Single and combined edits to a nanobody against a DUF1653 domain-containing protein

The target is a DUF1653 domain-containing protein from Gemmatimonadota.

Target sequence: MSSYKIEQKHLAYRGREFHFVSYDGTVANPARHEPATIPTWYLMSAGKRWAVMPHQRGQDEAEVDRLLTQWLEKHVFA

Starting nanobody, numbered sequentially along the chain: QVQLQESGGGLVQSGGSLRLSCAASRNISSDWLVGWYRQAPGNQRELVASILGGSIAAYVDSVKGRFTISRDIAENTVYLQMNSLNPEDTAVYYCKGENMAKPGSPDYWGKGTQVTVSS

In silico complex, binder last:
């Protein structure tokens, strides 16, 4: 039985708003060639999601915000 | 430019332990995202565990409780402690590094280390 731990964050950065959601990991599905995944923060945009970084429950929220912002600078604004 | 080199693989009996090391040729700061991947014969390369910062770590379900990813920033090294190994863990293990603080930086891969678990 799989369960989700879903967290959400809205971050405003450089004049834009970004929506991040974390999902728990998934088991592999070899029949569909789908590998297992780790718990992950995703950027949610335009009906798609983009893997950003590992998710760990209980992590300091300010540190998460800093790392998500750093990812935006590298992958969206760079 | 960074080079990553894995070590610590080998042959071990089921139930045994190994510790893999991923050593970087230059400083890797806490802003590096480092992952361990594995590729068994006939399969695609798959993520096993990942660490960001000093302590943000996550694992695929099949290794939770058995594997621990950690890093020693002073040694420029990331470790994968593998306990309670079973034959399904047999694979070539690769480390991958990404500098999250530098726009435009490439991903870096090690060349891999073989882990073989006998029954």
């Amino acid at each position: 039985m799989s369960s989700y731990k879903i967290e959400q964050k809205h971050l405003a950065y450089r004049g834009r708003e970004f929506h991040f959601v974390s999902y728990d990991g998934t088991v592999a599905n070899p029949a569909r060639h789908e590998p297992a995944t780790i718990p992950t923060w995703y950027l949610m945009s335009a009906g798609k999601r983009w893997a950003v970084m590992p998710h760990q429950r209980g992590q300091d929220e300010a540190e998460v915000d800093r790392l998500l912002t750093q990812w935006l600078e590298k992958h969206v604004f760079a | 430019q960074v080079q990553l080199q894995e070590s610590g693989g080998g042959l071990v009996q089921s139930g045994g332990s190994l510790r893999l090391s991923c050593a970087a040729s230059r400083n890797i700061s806490s802003d590096w995202l480092v992952g361990w991947y594995r590729q068994a014969p006939g399969n695609q390369r798959e993520l096993v565990a990942s660490i960001l910062g000093g302590s943000i770590a996550a694992y695929v379900d099949s290794v939770k409780g058995r594997f621990t990813i950690s890093r020693d920033i002073a040694e420029n090294t990331v470790y994968l402690q593998m306990n309670s190994l079973n034959p399904e863990d047999t694979a070539v293990y690769y480390c991958k590094g990404e500098n999250m603080a530098k726009p435009g930086s490439p991903d870096y891969w090690g060349k891999g280390t073989q882990v073989t678990v006998s029954s």

All structures and binding effects described here are model predictions, and experiments might show something different.

The first mutant, S105D, leaves predicted affinity about the same. S105 in CDR3 hydrogen-bonds to target K74, whereas the aspartate only grazes that lysine. New hydrogen bonds from binder D31 to target Q70 and from the binder's G54 backbone to target E63 may compensate. The starting design remains the template, the best design so far, on which each mutant is built.

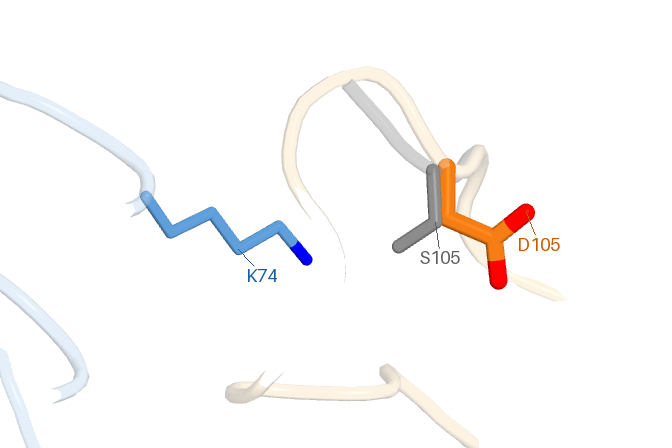
S105D beside target K74, with the old side chain in gray, the new one in orange and the target in blue. The close-ups each come from a single predicted structure, whose polar contacts are dashed; the discussion ignores those that don't recur across predictions.

A57T+M100V+S105G is predicted to destabilize the complex greatly. In the template, the A57 backbone in CDR2 hydrogen-bonds to target Q56, while in CDR3 M100 rests on target W71 and S105 bonds to target K74. The mutant cannot be placed reliably, and no single edit can be blamed.

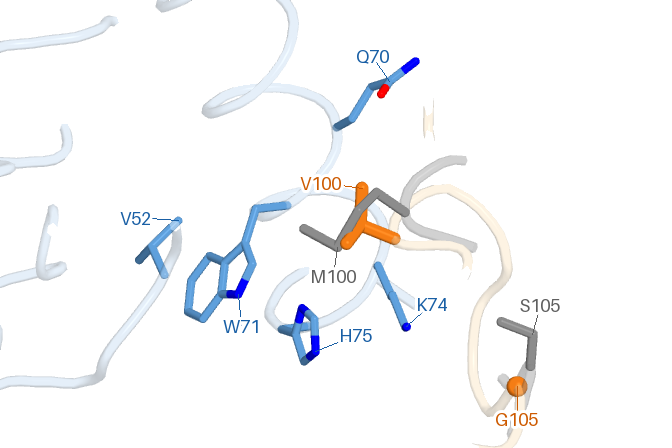
M100V and S105G with target V52, Q70, W71, K74 and H75.

With K102E, predicted affinity is essentially unchanged, and the template stays. Both side chains at this CDR3 position only brush target K74, which probably explains why reversing the charge matters so little.

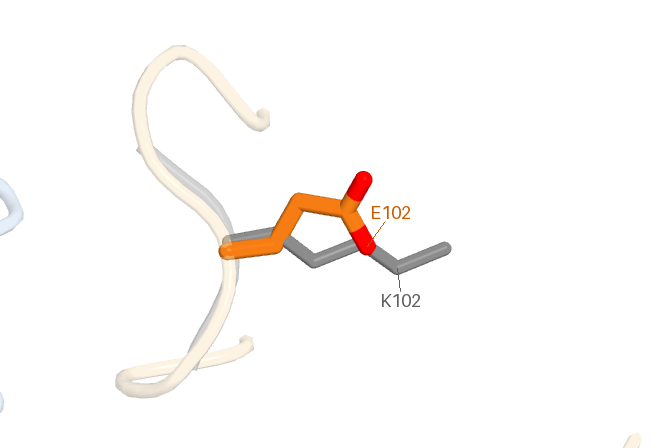
K102E, with no target residue near enough to be drawn.

S55W+E98D+A101V lowers predicted affinity. S55 and A101 make only glancing contact with target Q56 and Q70, respectively, but E98 in CDR3 forms a salt bridge with target K74 and a hydrogen bond with target H75. The shorter aspartate might not reach these partners, although the binding mode is uncertain and the added bulk at the other positions could also be responsible.

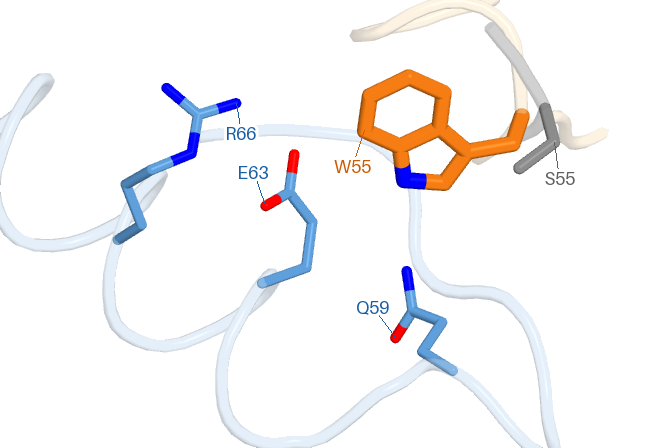
S55W with target Q59, E63 and R66.

L52R is less likely to bind, by the model. L52 in CDR2 lies against a nonpolar patch formed by target M53, P54 and L67, and arginine keeps M53 and L67 but loses P54. Binder A58 picks up that proline and binder V60 reaches target I38, yet these gains fall short, perhaps because the patch accommodates a charge poorly.

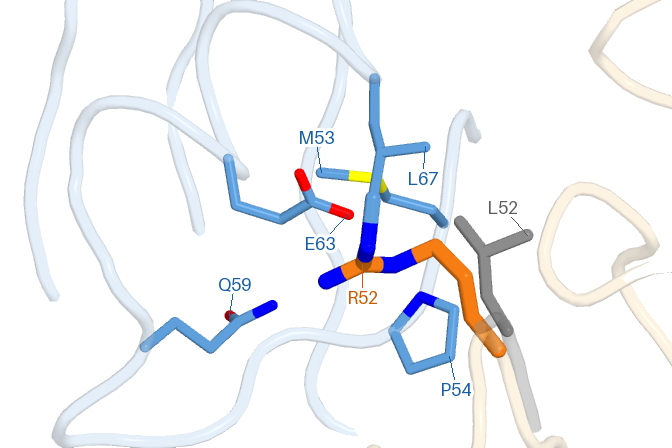
L52R with target M53, P54, Q59, E63 and L67.

For L33E+L52M+G104Y, predicted affinity falls sharply. L33 in CDR1 and L52 both cover target P54 in the template, while G104 is marginal to target K74. A carboxylate beside the nonpolar patch is a plausible liability, but the mutant has no dependable pose and its edits cannot be separated.

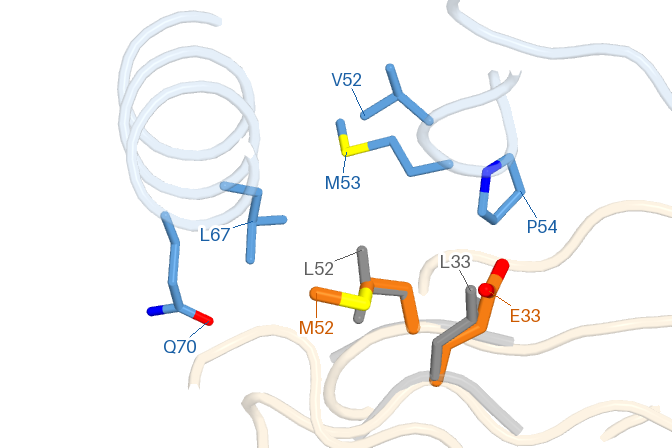
L52M and L33E, overlaid on the template's pose, with target V52, M53, P54, L67 and Q70.

Y59E is predicted to destabilize the complex severely, and the model finds no convincing placement. Y59 in CDR2 only skims target I38 and P39, so its contacts do not explain the size of the loss.

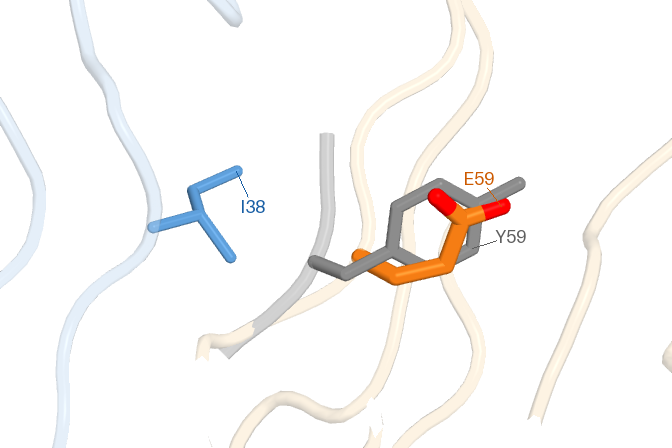
Y59E, overlaid on the template's pose, with target I38.

Predicted affinity is far lower for D31L, whose binding mode is unresolved. D31 in CDR1 forms a salt bridge with target R66 and lies against target Q70. Leucine is similar in size but uncharged, which suggests that pairing with the arginine is an important anchor.

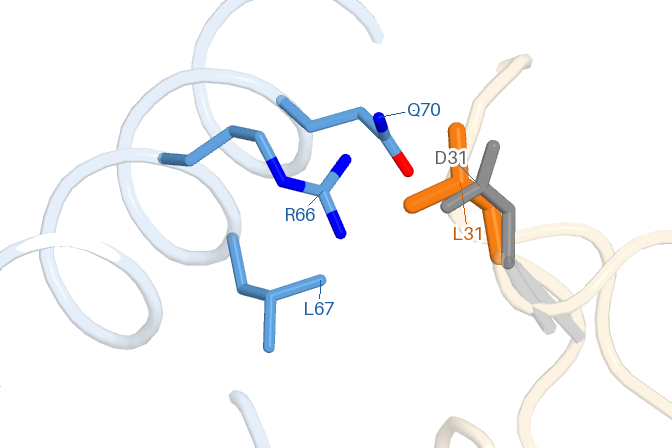
D31L, overlaid on the template's pose, with target R66, L67 and Q70.

A57D+Y59W+N99R is much less likely to bind, by the model, and yields no trustworthy pose. A57 and N99 hydrogen-bond through their backbones to target Q56 and K74, respectively. Larger, charged side chains could disturb either bond, and the mutant also replaces the already sensitive Y59, so the cause remains open.

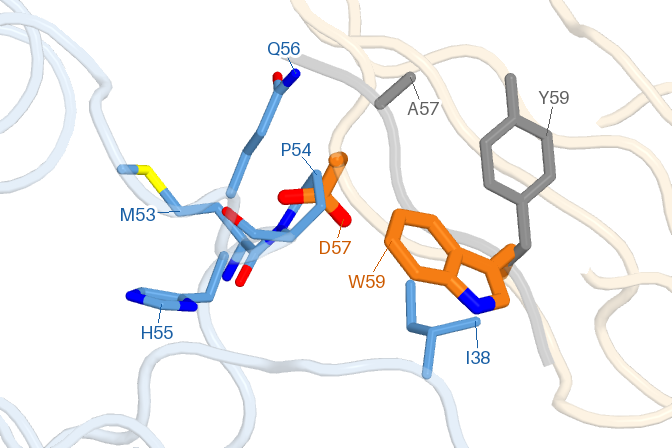
A57D and Y59W, overlaid on the template's pose, with target I38, M53, P54, H55 and Q56.

With Y59V, predicted affinity drops steeply and the placement is again uncertain. Valine is nonpolar, so the loss with glutamate at this position is unlikely to reflect charge alone.

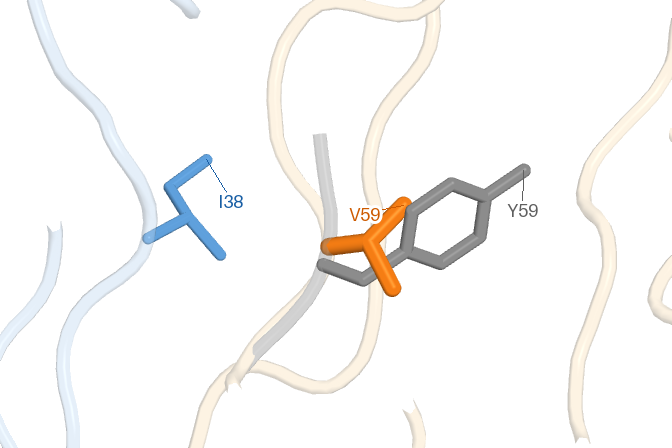
Y59V, overlaid on the template's pose, with target I38.

I56Q is predicted to destabilize the complex strongly. I56 in CDR2 sits against target P54 and Q59, and no reliable arrangement emerges with glutamine. A flexible, polar side chain presumably fits this surface less well than compact isoleucine.

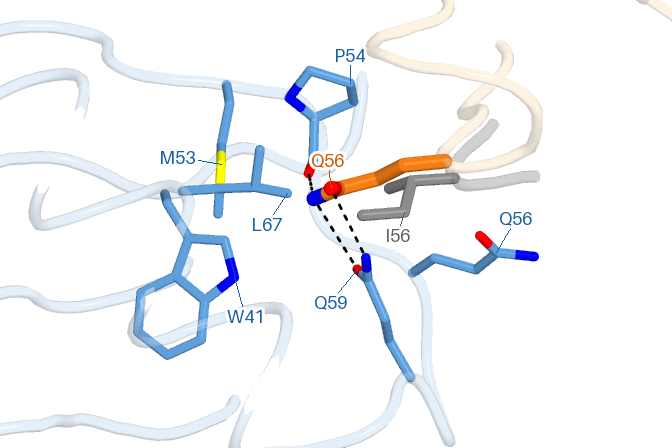
I56Q with target W41, M53, P54, Q56, Q59 and L67.

Y59D gives much lower predicted affinity and no settled pose. Glutamate, valine and aspartate all fare poorly in place of a residue that scarcely meets target I38 and P39. The tyrosine may instead support the binder's own structure around CDR2.

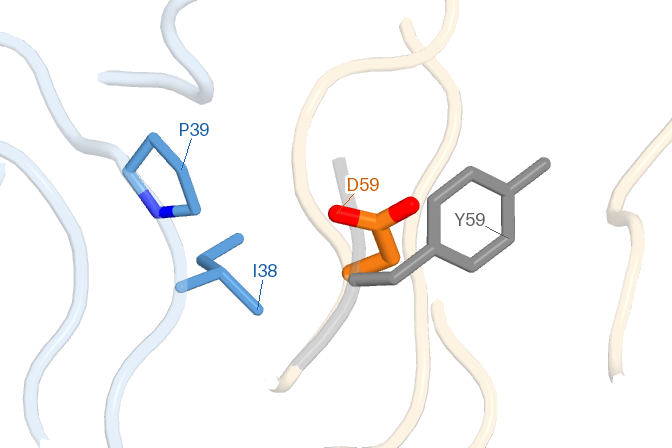
Y59D, overlaid on the template's pose, with target I38 and P39.

With M100Q, predicted affinity rises sharply, and this mutant becomes the template. Methionine leans on target W71, whereas glutamine only lightly touches target V52, Q70, W71, K74 and H75. Elsewhere, binder D31 gains a hydrogen bond to target Q70, binder I56 reaches target M53, and binder A58 reaches target P54. A polar side chain may suit these partly polar surroundings and let the other loops settle closer, although its own contacts do not explain so large a gain.

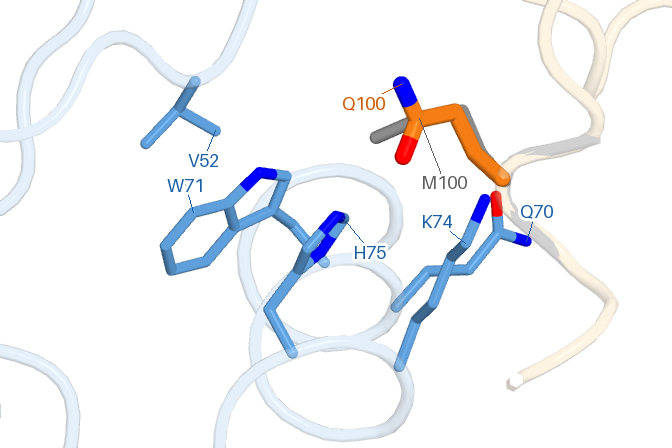
M100Q with target V52, Q70, W71, K74 and H75.

I56L is far less likely to bind than the new template, by the model. Leucine retains target P54 and Q59 but exchanges target M53 for Q56. Binder L52 also loses target P54, and the A57 backbone loses its bond to target Q56. Since leucine and glutamine both do badly, the position seems to need isoleucine's shape as well as its nonpolar character.

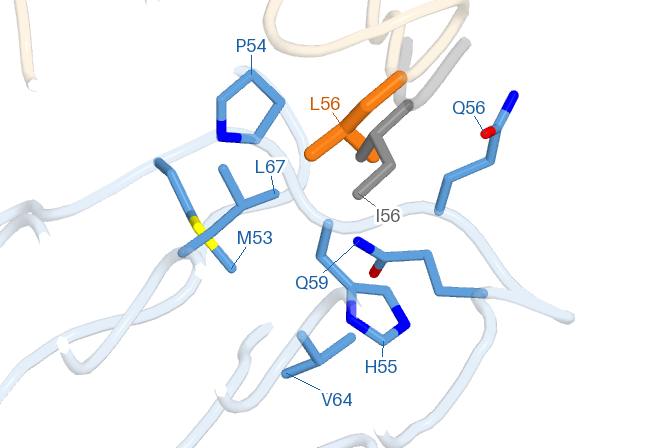
I56L with target M53, P54, H55, Q56, Q59, V64 and L67.

Predicted affinity falls a long way for L52I+A58V+P103S. I52 loses target M53, V58 loses target P39, and S103 loosens the contact that proline makes with target K74 and A78. Binder I56 and V60 also give up target M53 and T37, respectively, while binder D61 gains target V27. The losses are too dispersed to assign to one edit.

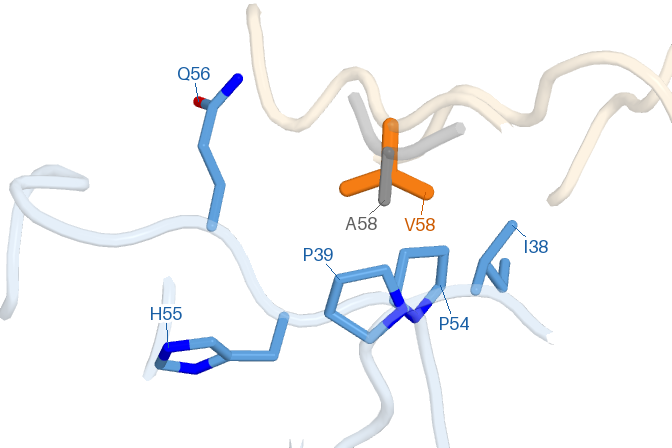
A58V with target I38, P39, P54, H55 and Q56.

A101T makes no appreciable difference to predicted affinity and is not carried forward. Threonine in CDR3 fits against target Q70, which alanine only grazes, but binder D31 loses its hydrogen bond to that residue. The two effects may cancel.

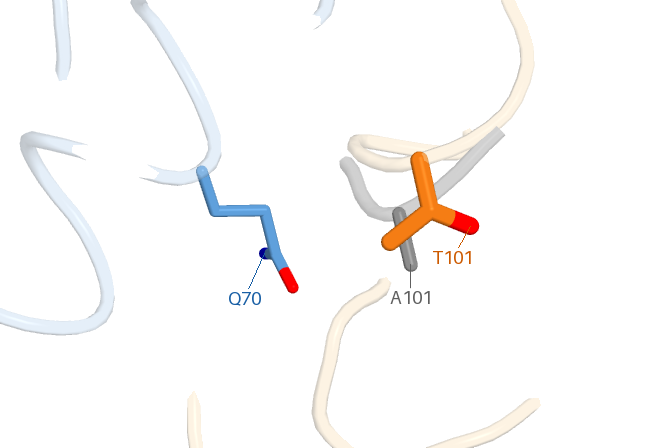
A101T with target Q70.

L52I+A58I+K102N is predicted to destabilize the complex greatly, leaving no credible pose. In the template, L52 covers the nonpolar patch and A58 nestles against target I38, P39 and P54. Position 102 has already tolerated a change, so crowding by branched side chains at 52 or 58 is the likelier cause, though neither is tested alone.

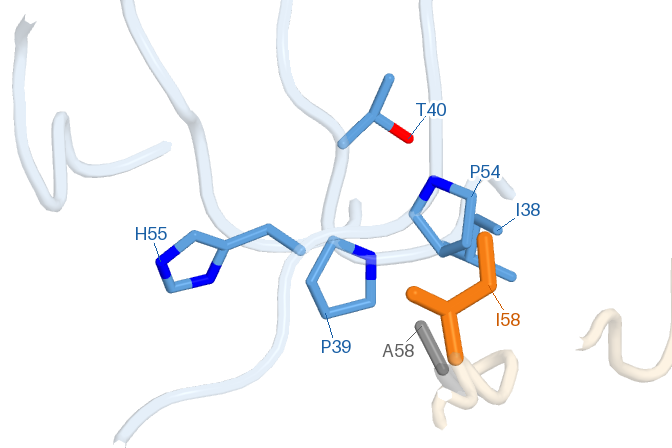
A58I, overlaid on the template's pose, with target I38, P39, T40, P54 and H55.

S50M+L52Y+G104H is predicted to stabilize the complex and becomes the template. M50 in CDR2 makes firm contact with target I38 and P54, which serine hardly reaches. Y52 keeps target M53, P54 and L67 and adds a hydrogen bond to target Q70, while H104 stays peripheral, near target K74 and A78. Binder L33, A58 and V60 lose target P54, P39 and T37, respectively. Fuller nonpolar coverage and the new bond plausibly outweigh these losses, but no edit can be credited individually.

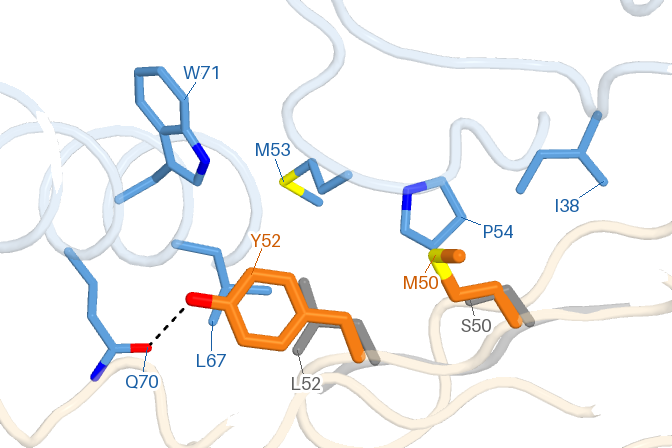
L52Y and S50M with target I38, M53, P54, L67, Q70 and W71.

For D31N+I56M+A57D, predicted affinity is far lower, and the template is retained. N31 still lies against target Q70 but loses the hydrogen bond to it and the salt bridge with target R66. M56 exchanges target P54 for L67, and binder A58 also loses that proline, although binder L33 regains it. D57 adds a hydrogen bond to target Q56. The result agrees with the earlier sensitivity of D31 and I56 without isolating either.

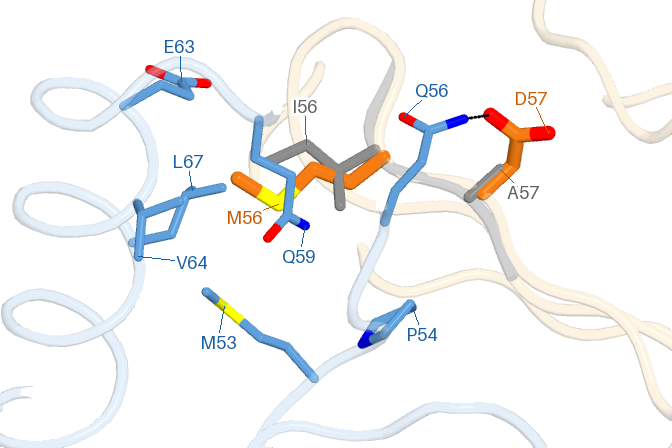
I56M and A57D with target M53, P54, Q56, Q59, E63, V64 and L67.

The best design overall is S50M+L52Y+M100Q+G104H, with a confidently modelled interface and much higher predicted affinity than the starting nanobody.

Final sequence: QVQLQESGGGLVQSGGSLRLSCAASRNISSDWLVGWYRQAPGNQRELVAMIYGGSIAAYVDSVKGRFTISRDIAENTVYLQMNSLNPEDTAVYYCKGENQAKPHSPDYWGKGTQVTVSS

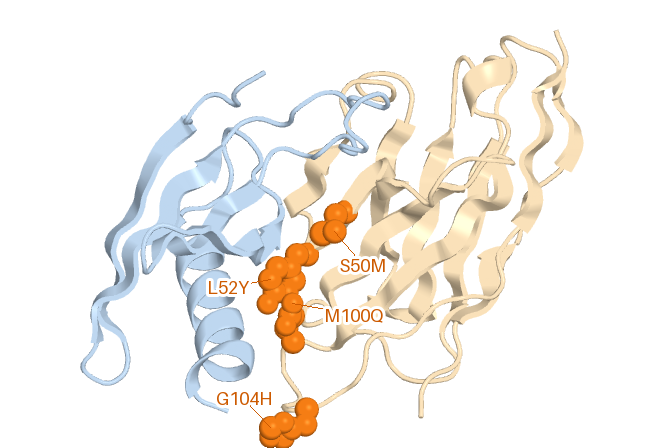
The final complex, with the target in pale blue, the binder in pale orange and the side chains that differ from the start as orange spheres.

The predictions favor a binder that covers target I38, M53, P54 and L67 with closely fitting, largely nonpolar side chains. In CDR2 this means isoleucine at 56, a small alanine at 58, and methionine at 50 together with tyrosine at 52, which also bonds to target Q70. Framework L47 and V60 extend this surface over target I38 and A36. Around it, the predictions favor acidic partners for the target's basic residues: D31 for R66, and E98 for K74 and H75. Glutamine is preferred to methionine at binder position 100, and binder Y59 is best retained despite its slight contact.

The edits to avoid, by the model, are those that remove the charge at 31, put arginine at 52, or replace I56 or Y59. Branched side chains at 52 and 58 are also suspect, though seen only in combination. Binder positions 101, 102 and 105 each tolerate the single edit tested, without a predicted gain.